Designing a minibinder for a PTS sugar transporter IIB subunit

How does a small protein hold on to a surface where greasy side chains lie among charged ones? This site on the mannose/fructose/N-acetylgalactosamine-transporter subunit IIB, a PTS protein from the Terrabacteria group, mixes leucine and isoleucine with lysine, arginine and aspartate. A binder has to cover the nonpolar parts without stranding a charge away from water.

The target sequence is: MIVQVRLDERLIHGEVTTKWLSHLKATHIVVVNDAMANDKFQRNLLKMSVPTNYKCLILSVEKAIDILNDTRSEKLAIFVVVRNPQDLLTLVENVPSINEVNIANFGYLVKADVENKTMINRCLSLDEDDIRCIRLVQEKVPNNYHQVLSDTQKINIKI

The starting binder, 85 residues long, is: SEERKEEIRKKLKKMSKKELEKLAEKILDELEKADKFLEEYGEGDYDLAEKVKGLIKAIKEDLSKDEAVETLLNFAQFSFEKRNF

Co-folded model of the target and the binder:
Amino acid sequence: MIVQVRLDERLIHGEVTTKWLSHLKATHIVVVNDAMANDKFQRNLLKMSVPTNYKCLILSVEKAIDILNDTRSEKLAIFVVVRNPQDLLTLVENVPSINEVNIANFGYLVKADVENKTMINRCLSLDEDDIRCIRLVQEKVPNNYHQVLSDTQKINIKI
Amino acid sequence: SEERKEEIRKKLKKMSKKELEKLAEKILDELEKADKFLEEYGEGDYDLAEKVKGLIKAIKEDLSKDEAVETLLNFAQFSFEKRNF
């Protein structure tokens, strides 16, 4: 069962990620990123940052879709993290069991130097294509919100 | 639910550290069986036995009783809620 899909450009972010895993009662974290999945060194560094009582998978988009659509994955509590809005949309379009999306962080690390962006808030700075993708995600997944820390309130954002 | 979580916490607090270690072994064995299909995708966890040993060692040597209870509670809530603990 997918407990949340989180858009977070940092992917795994220290204690923030660990508190989310605990809050969501996750057993598995799945990082979805083609570049990270194809880089054994970076993949190993990410896996080492996750406490050993959680299983960490670092997957390409295609392999993540296959695993997340396998009905045997329903027995697991899976926290999914994705770096960018385009991969988020691809997951939502191809994984019907995604029922909850957290639009948490994007645009201040990835695309930091890109101009002509809309600054939604301190955590979200979006270009036109990012906005297009997130709007489509919000249409597909009505249970979507903005929540950076697990102990703060969910914010409804209209993008 | 928070009510169910608190009931489970109270049961865990009554257990000895040795009983908590045995429970950790059982829960991790159940998770290993549940995620075994990941081997078909080349995502098998060859270090699961190491993870089991690491958690048990932490319960024995590094964690207080209260820390061990909270660790097991957070790790195994999914299993406890499904099994009517």

Every structure here, and every gain, loss or tie in binding, is a computational estimate and not a measurement. Each trial edits the parent sequence, meaning the best design so far.

1. Is it true that D35E, Y41K and D45Y would leave binding unaffected? No, predicted binding drops. In the parent's helix 2, D35 hydrogen-bonds to target H28 and forms a salt bridge with target K55, while Y41 lies against target D66 and I67 and hydrogen-bonds to D70. The binder's loop residue D45 also rests against target K55. The edits lengthen one acid and replace both the ring and the other acid, but the variant has no reliable placement, so its contacts cannot show which matters.

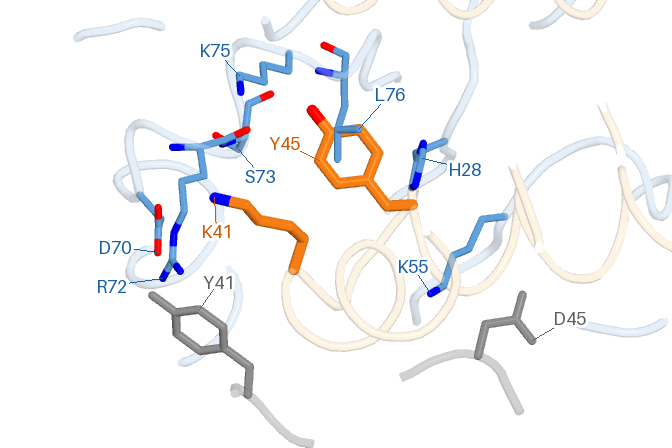
Binder edits Y41K and D45Y, overlaid on the parent's pose near target H28, K55 and D70, with old side chains gray, new ones orange and target residues blue. Throughout, dashed lines are the polar contacts of just the one model drawn; some don't hold up in repeat predictions, and the text doesn't count them.

2. What is the binding outcome of E43Q, G44S and F75R? Binding is predicted to be impaired. The binder's loop residue E43 pairs with target K63, G44 grazes target K55, and F75 leans on target N53. The variant's position is uncertain, but removing an acid and adding an arginine plausibly suits this lysine-rich surface poorly.

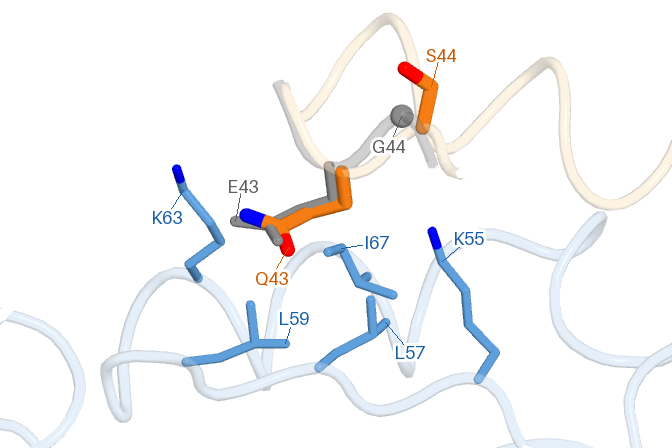
Binder edits E43Q and G44S, with target K55, L57, L59 and K63.

3. Do A34L, F37Y and D45H give the target a stronger partner than the parent sequence? No, a weaker one is predicted. In helix 2, the binder's small A34 touches target K75, and F37 nestles among target D70, R72, S73 and L76. The edits enlarge both and remove the acid beside target K55. No dependable binding arrangement emerges to separate these effects.

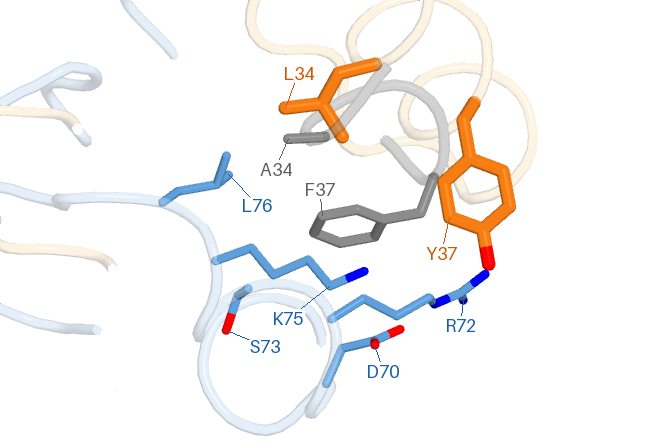
Binder edits F37Y and A34L, overlaid on the parent's pose near target R72, K75 and L76.

4. How would you describe the impact of F37P, Y41F and F75H? Most likely negative, the prediction says. Proline removes the binder's ring at 37 and tends to disrupt a helix. Phenylalanine at 41 lacks the hydroxyl suited to target D70, and histidine puts a more polar ring where F75 meets target N53. These are only possible causes, since the variant cannot be placed with confidence.

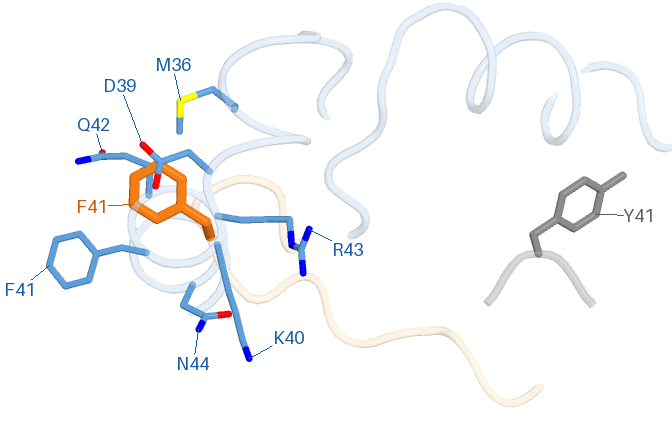
Binder edit Y41F, overlaid on the parent's pose, with target M36, D39, K40 and F41.

5. Would A34L, F37Y and D45R leave binding as it is? No, it is expected to drop, again with no trustworthy pose. This repeats trial 3 with arginine at binder position 45, where it could repel target K55. All three replacements of D45 so far lose its negative charge, but none comes alone, and the shared A34L and F37Y could equally explain this result.

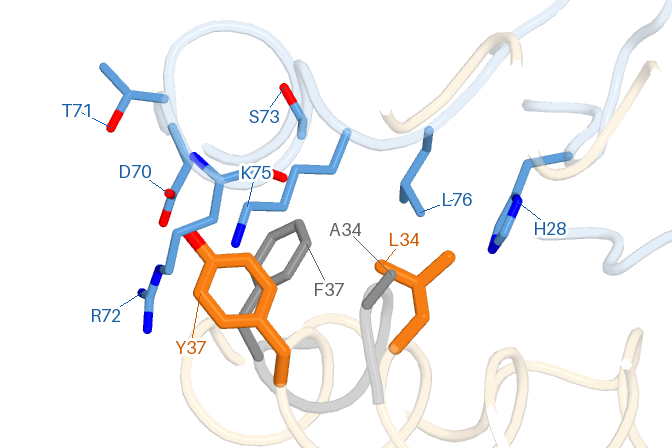
Binder edits F37Y and A34L, overlaid on the parent's pose near target H28, D70, R72 and L76.

6. How would you characterise binding after L31K and L38D? It is impaired in the model. Both binder leucines belong to helix 2, with L31 against target T27 and L38 covering target L57 and I67. The new placement is unclear, but pressing a charge onto a nonpolar patch usually costs water contacts with nothing gained in return.

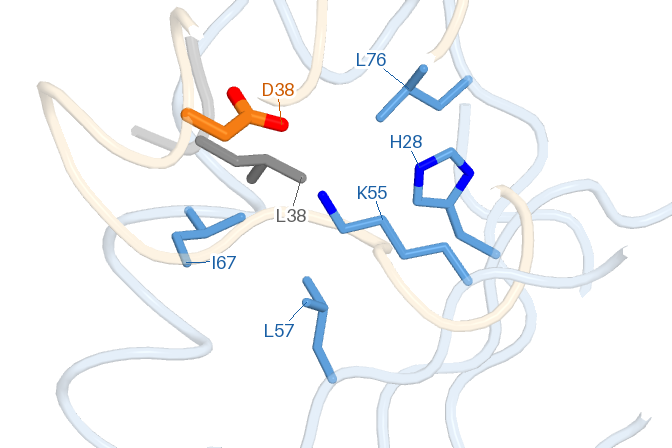
Binder edit L38D, overlaid on the parent's pose near target L57, I67 and L76.

7. Can you tell whether S1D, E43K and F78L make a stronger partner? The predicted partner is weaker, and its position unsettled. In the parent, S1 only brushes target K25, while F78 in helix 5 contacts target K75, L76 and A77. Leucine shrinks that side chain, and E43K turns the attraction to target K63 into a possible repulsion. With trial 2, this hints that binder position 43 favors an acid.

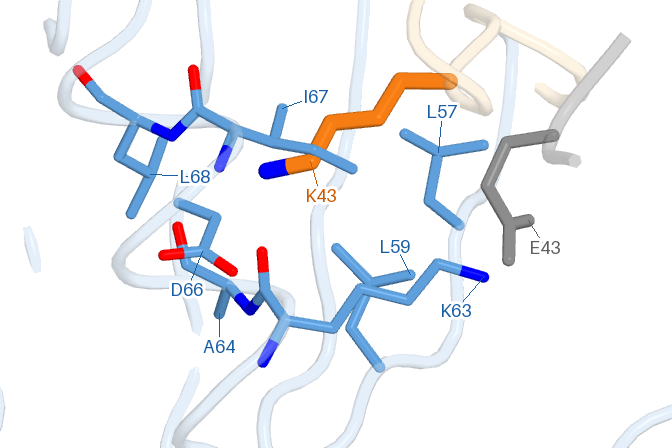
Binder edit E43K, overlaid on the parent's pose near target L59, K63 and D66.

8. What impact do S1G, F78M and F85L have? A positive one is predicted, and this becomes the parent sequence. The binder's flexible M78 keeps only target A77 from the ring's old contacts, and neither terminal residue touches the target steadily. Elsewhere, binder E43 reaches target L57, E50 gains a backbone hydrogen bond with target T52, and K51 moves from target T52 to N53, while F75 and Q77 lose contacts. This exchange does not clearly explain the gain.

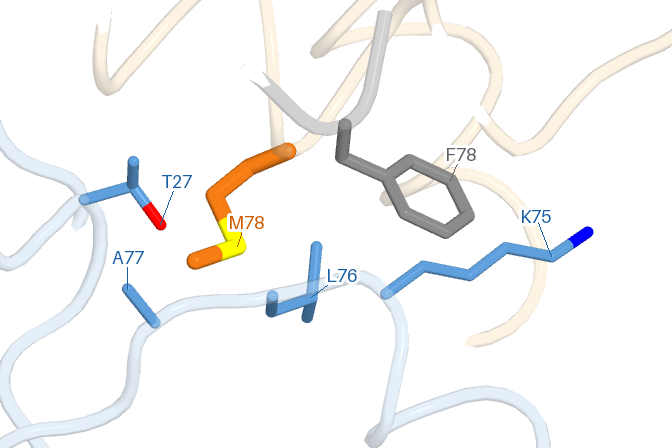
Binder edit F78M, with the old binder overlaid on the new pose near target K75, L76 and A77.

9. Is it true that E40D and G44A would make no difference? No, computed binding rises, and both edits are kept. The binder's shorter D40 in helix 2 preserves the salt bridge to target R72, while A44 loses glycine's faint contact with target K55. The binder shifts: D45 takes over from E43 in making a backbone hydrogen bond with target K55, and L48 meets target N53. Binder L31 leaves target T27, D35 loses its bond to target H28, and R4 approaches the like-charged target K25. A shorter acid and a stiffer loop may favor this seating.

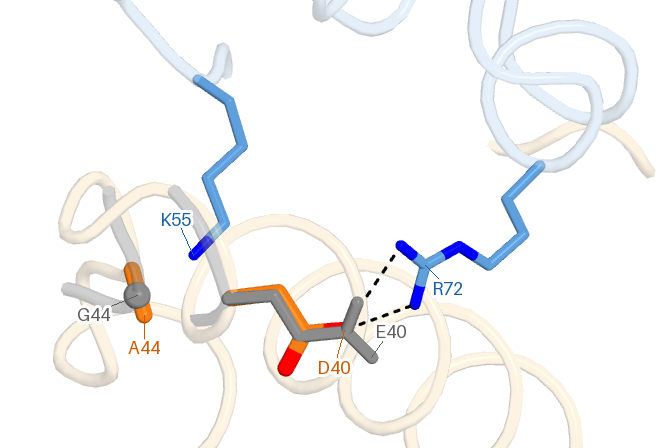
Binder edits E40D and G44A, with target K55 and R72.

10. What outcome follows from F37Y, A76P and K82Y? Predicted binding improves, giving a new parent sequence. The binder's Y37 keeps the ring's contacts and adds a hydrogen bond to the backbone of target I67. Near the start of helix 5, where proline is often tolerated, P76 settles against target T27, N53 and Y54, which alanine does not steadily reach. Binder Y82 stays clear of the target, and L38 loses touch with target I67. Either new interaction could contribute, and F37Y is evidently acceptable in this context, despite trials 3 and 5.

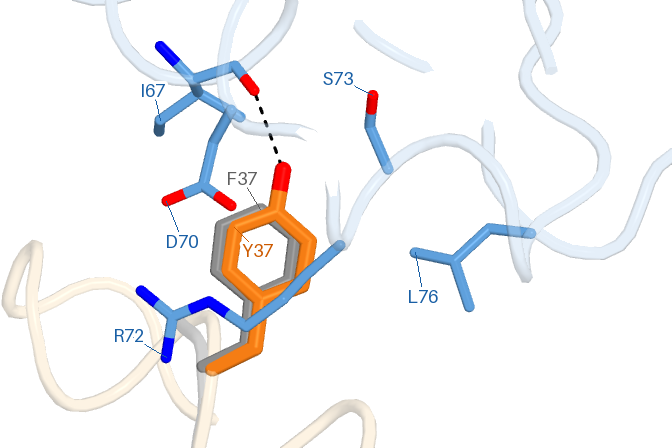
Binder edit F37Y, with target I67, D70, R72, S73 and L76.

11. Could R4F, Y37F and L48I give the target a stronger partner? Yes, according to the prediction, and all three carry forward. In the binder's helix 1, F4 rests against target K25, replacing a positive charge that probably repels it. In helix 3, the branched I48 adds target Y54 to leucine's contacts with N53 and K55. Binder F37 gives up the hydrogen bond but retains the ring contacts, which suggests that the hydroxyl is dispensable.

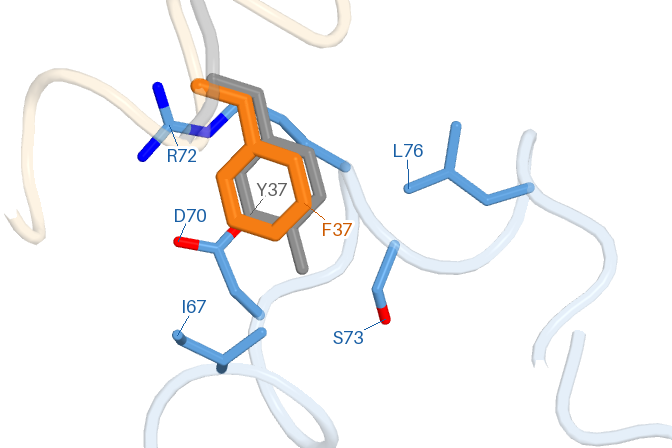
Binder edit Y37F, with target I67, D70, R72, S73 and L76.

12. How would you describe the effect of I48M, N74S and Q77E? It is most likely negative in the model, so the parent sequence stays. The binder's M48 loses target Y54, and S74 in helix 4 only skims target N53, where asparagine makes a backbone hydrogen bond. Binder E77 trades contact with target T27 for a hydrogen bond to target S22. A looser fit around the target's N53 loop is a reasonable reading.

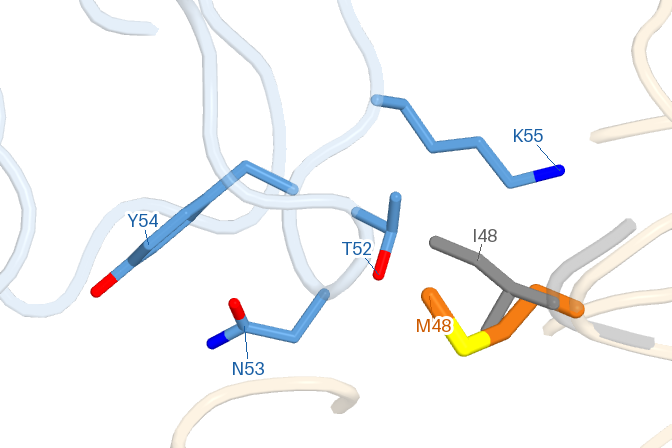
Binder edit I48M, with target T52, N53, Y54 and K55.

13. Would L38W and Y41R leave binding unaffected? No, predicted binding falls sharply, and neither edit is kept. Yet the binder's W38 spreads from target L57 to H28, I67 and L76, hydrogen-bonding to H28, and R41 forms salt bridges with target D66 and D70. However, R41 also sits near the positive target R72 and gives up tyrosine's ring and its backbone hydrogen bond with target K63. Repulsion, or crowding by tryptophan, may outweigh the added contacts.

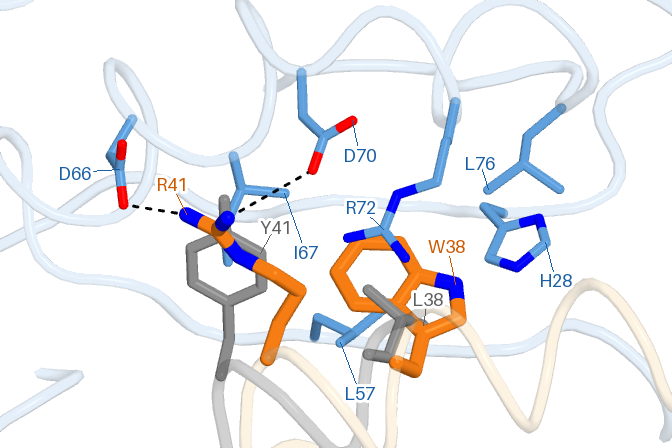
Binder edits Y41R and L38W, with target H28, L57, D66, D70 and R72.

14. What is the binding outcome of I27L, A34D and T71K? The model shows improved binding, and this becomes the parent sequence. Binder A34 scarcely reaches target L76, whereas D34 rests against it, hydrogen-bonds to target H28 and pairs with target K55. Binder positions 27 and 71 make no lasting target contact before or after, although binder K51 and F75 gain contacts with target N53. A short acid meeting polar partners is the likeliest explanation, though no variant isolates it.

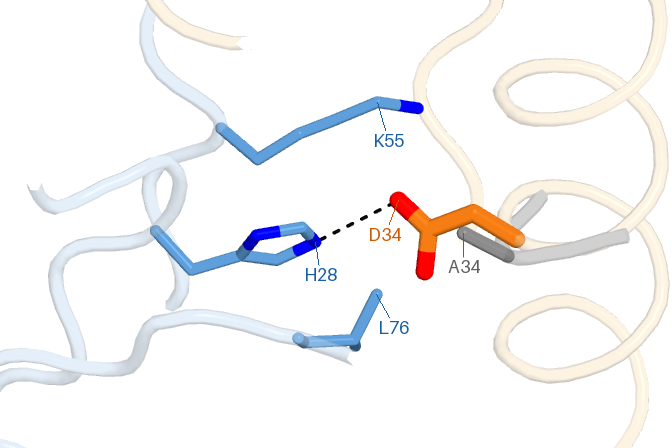
Binder edit A34D, with target H28, K55 and L76.

15. Do F4D, K36Q and F80D make a stronger partner? No, a roughly equivalent one is predicted, and the parent sequence stands. The binder's D4 forms a salt bridge with target K25, and Q36 loses lysine's glancing contact with target R72. In helix 5, D80 largely gives up the ring's contacts with target T27, K75, L76 and A77, and elsewhere binder D34 loses its salt bridge. Gains and losses may cancel, or these contacts may matter less than they appear to.

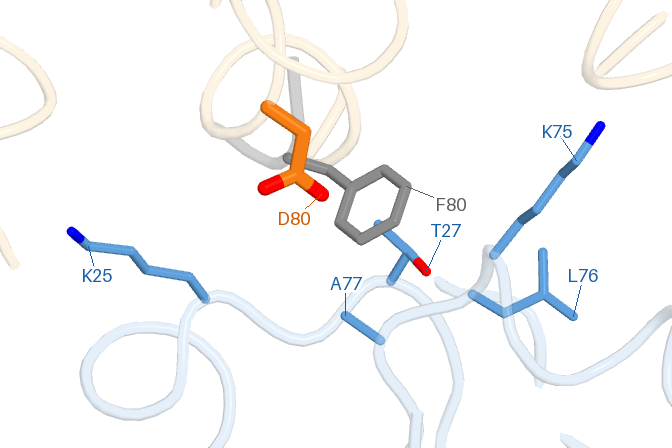
Binder edit F80D, with target K25, T27, K75, L76 and A77.

The best design comes from trial 14 and is predicted to bind far better than the start, with a confidently modelled interface.

Its sequence is: GEEFKEEIRKKLKKMSKKELEKLAEKLLDELEKDDKFLEDYGEADYDIAEKVKGLIKAIKEDLSKDEAVEKLLNFPQMSFEYRNL

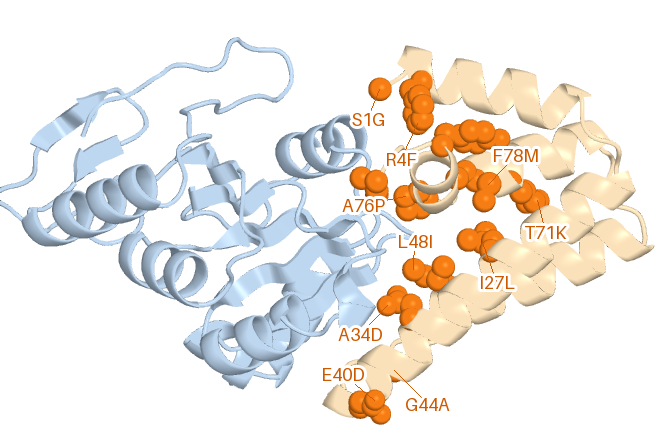
The final complex, with the target pale blue, the binder pale orange and side chains that differ from the start as orange spheres.

So what does this target want? Since edits always come in groups, each preference is an inference. The predictions favor an interface built on the binder's helix 2 and the following loop: a ring at 37 against target R72 and L76, leucine at 38 on target L57, and tyrosine at 41 across target D66, I67 and D70. Around these they favor acids, with binder D34 and D35 facing target K55, D40 facing R72, E43 facing K63, and D45 retained beside K55.

They also favor a close fit around the target's T27, N53 and Y54, supplied by the binder's I48, N74 and P76. Binder position 4 accepts a ring or an acid beside target K25, and F80 appears replaceable, at least alongside other edits. The predictions argue against proline at binder position 37, a charge or a bulky ring at 38, and positive side chains at 41 or 43, even when a substitution adds contacts.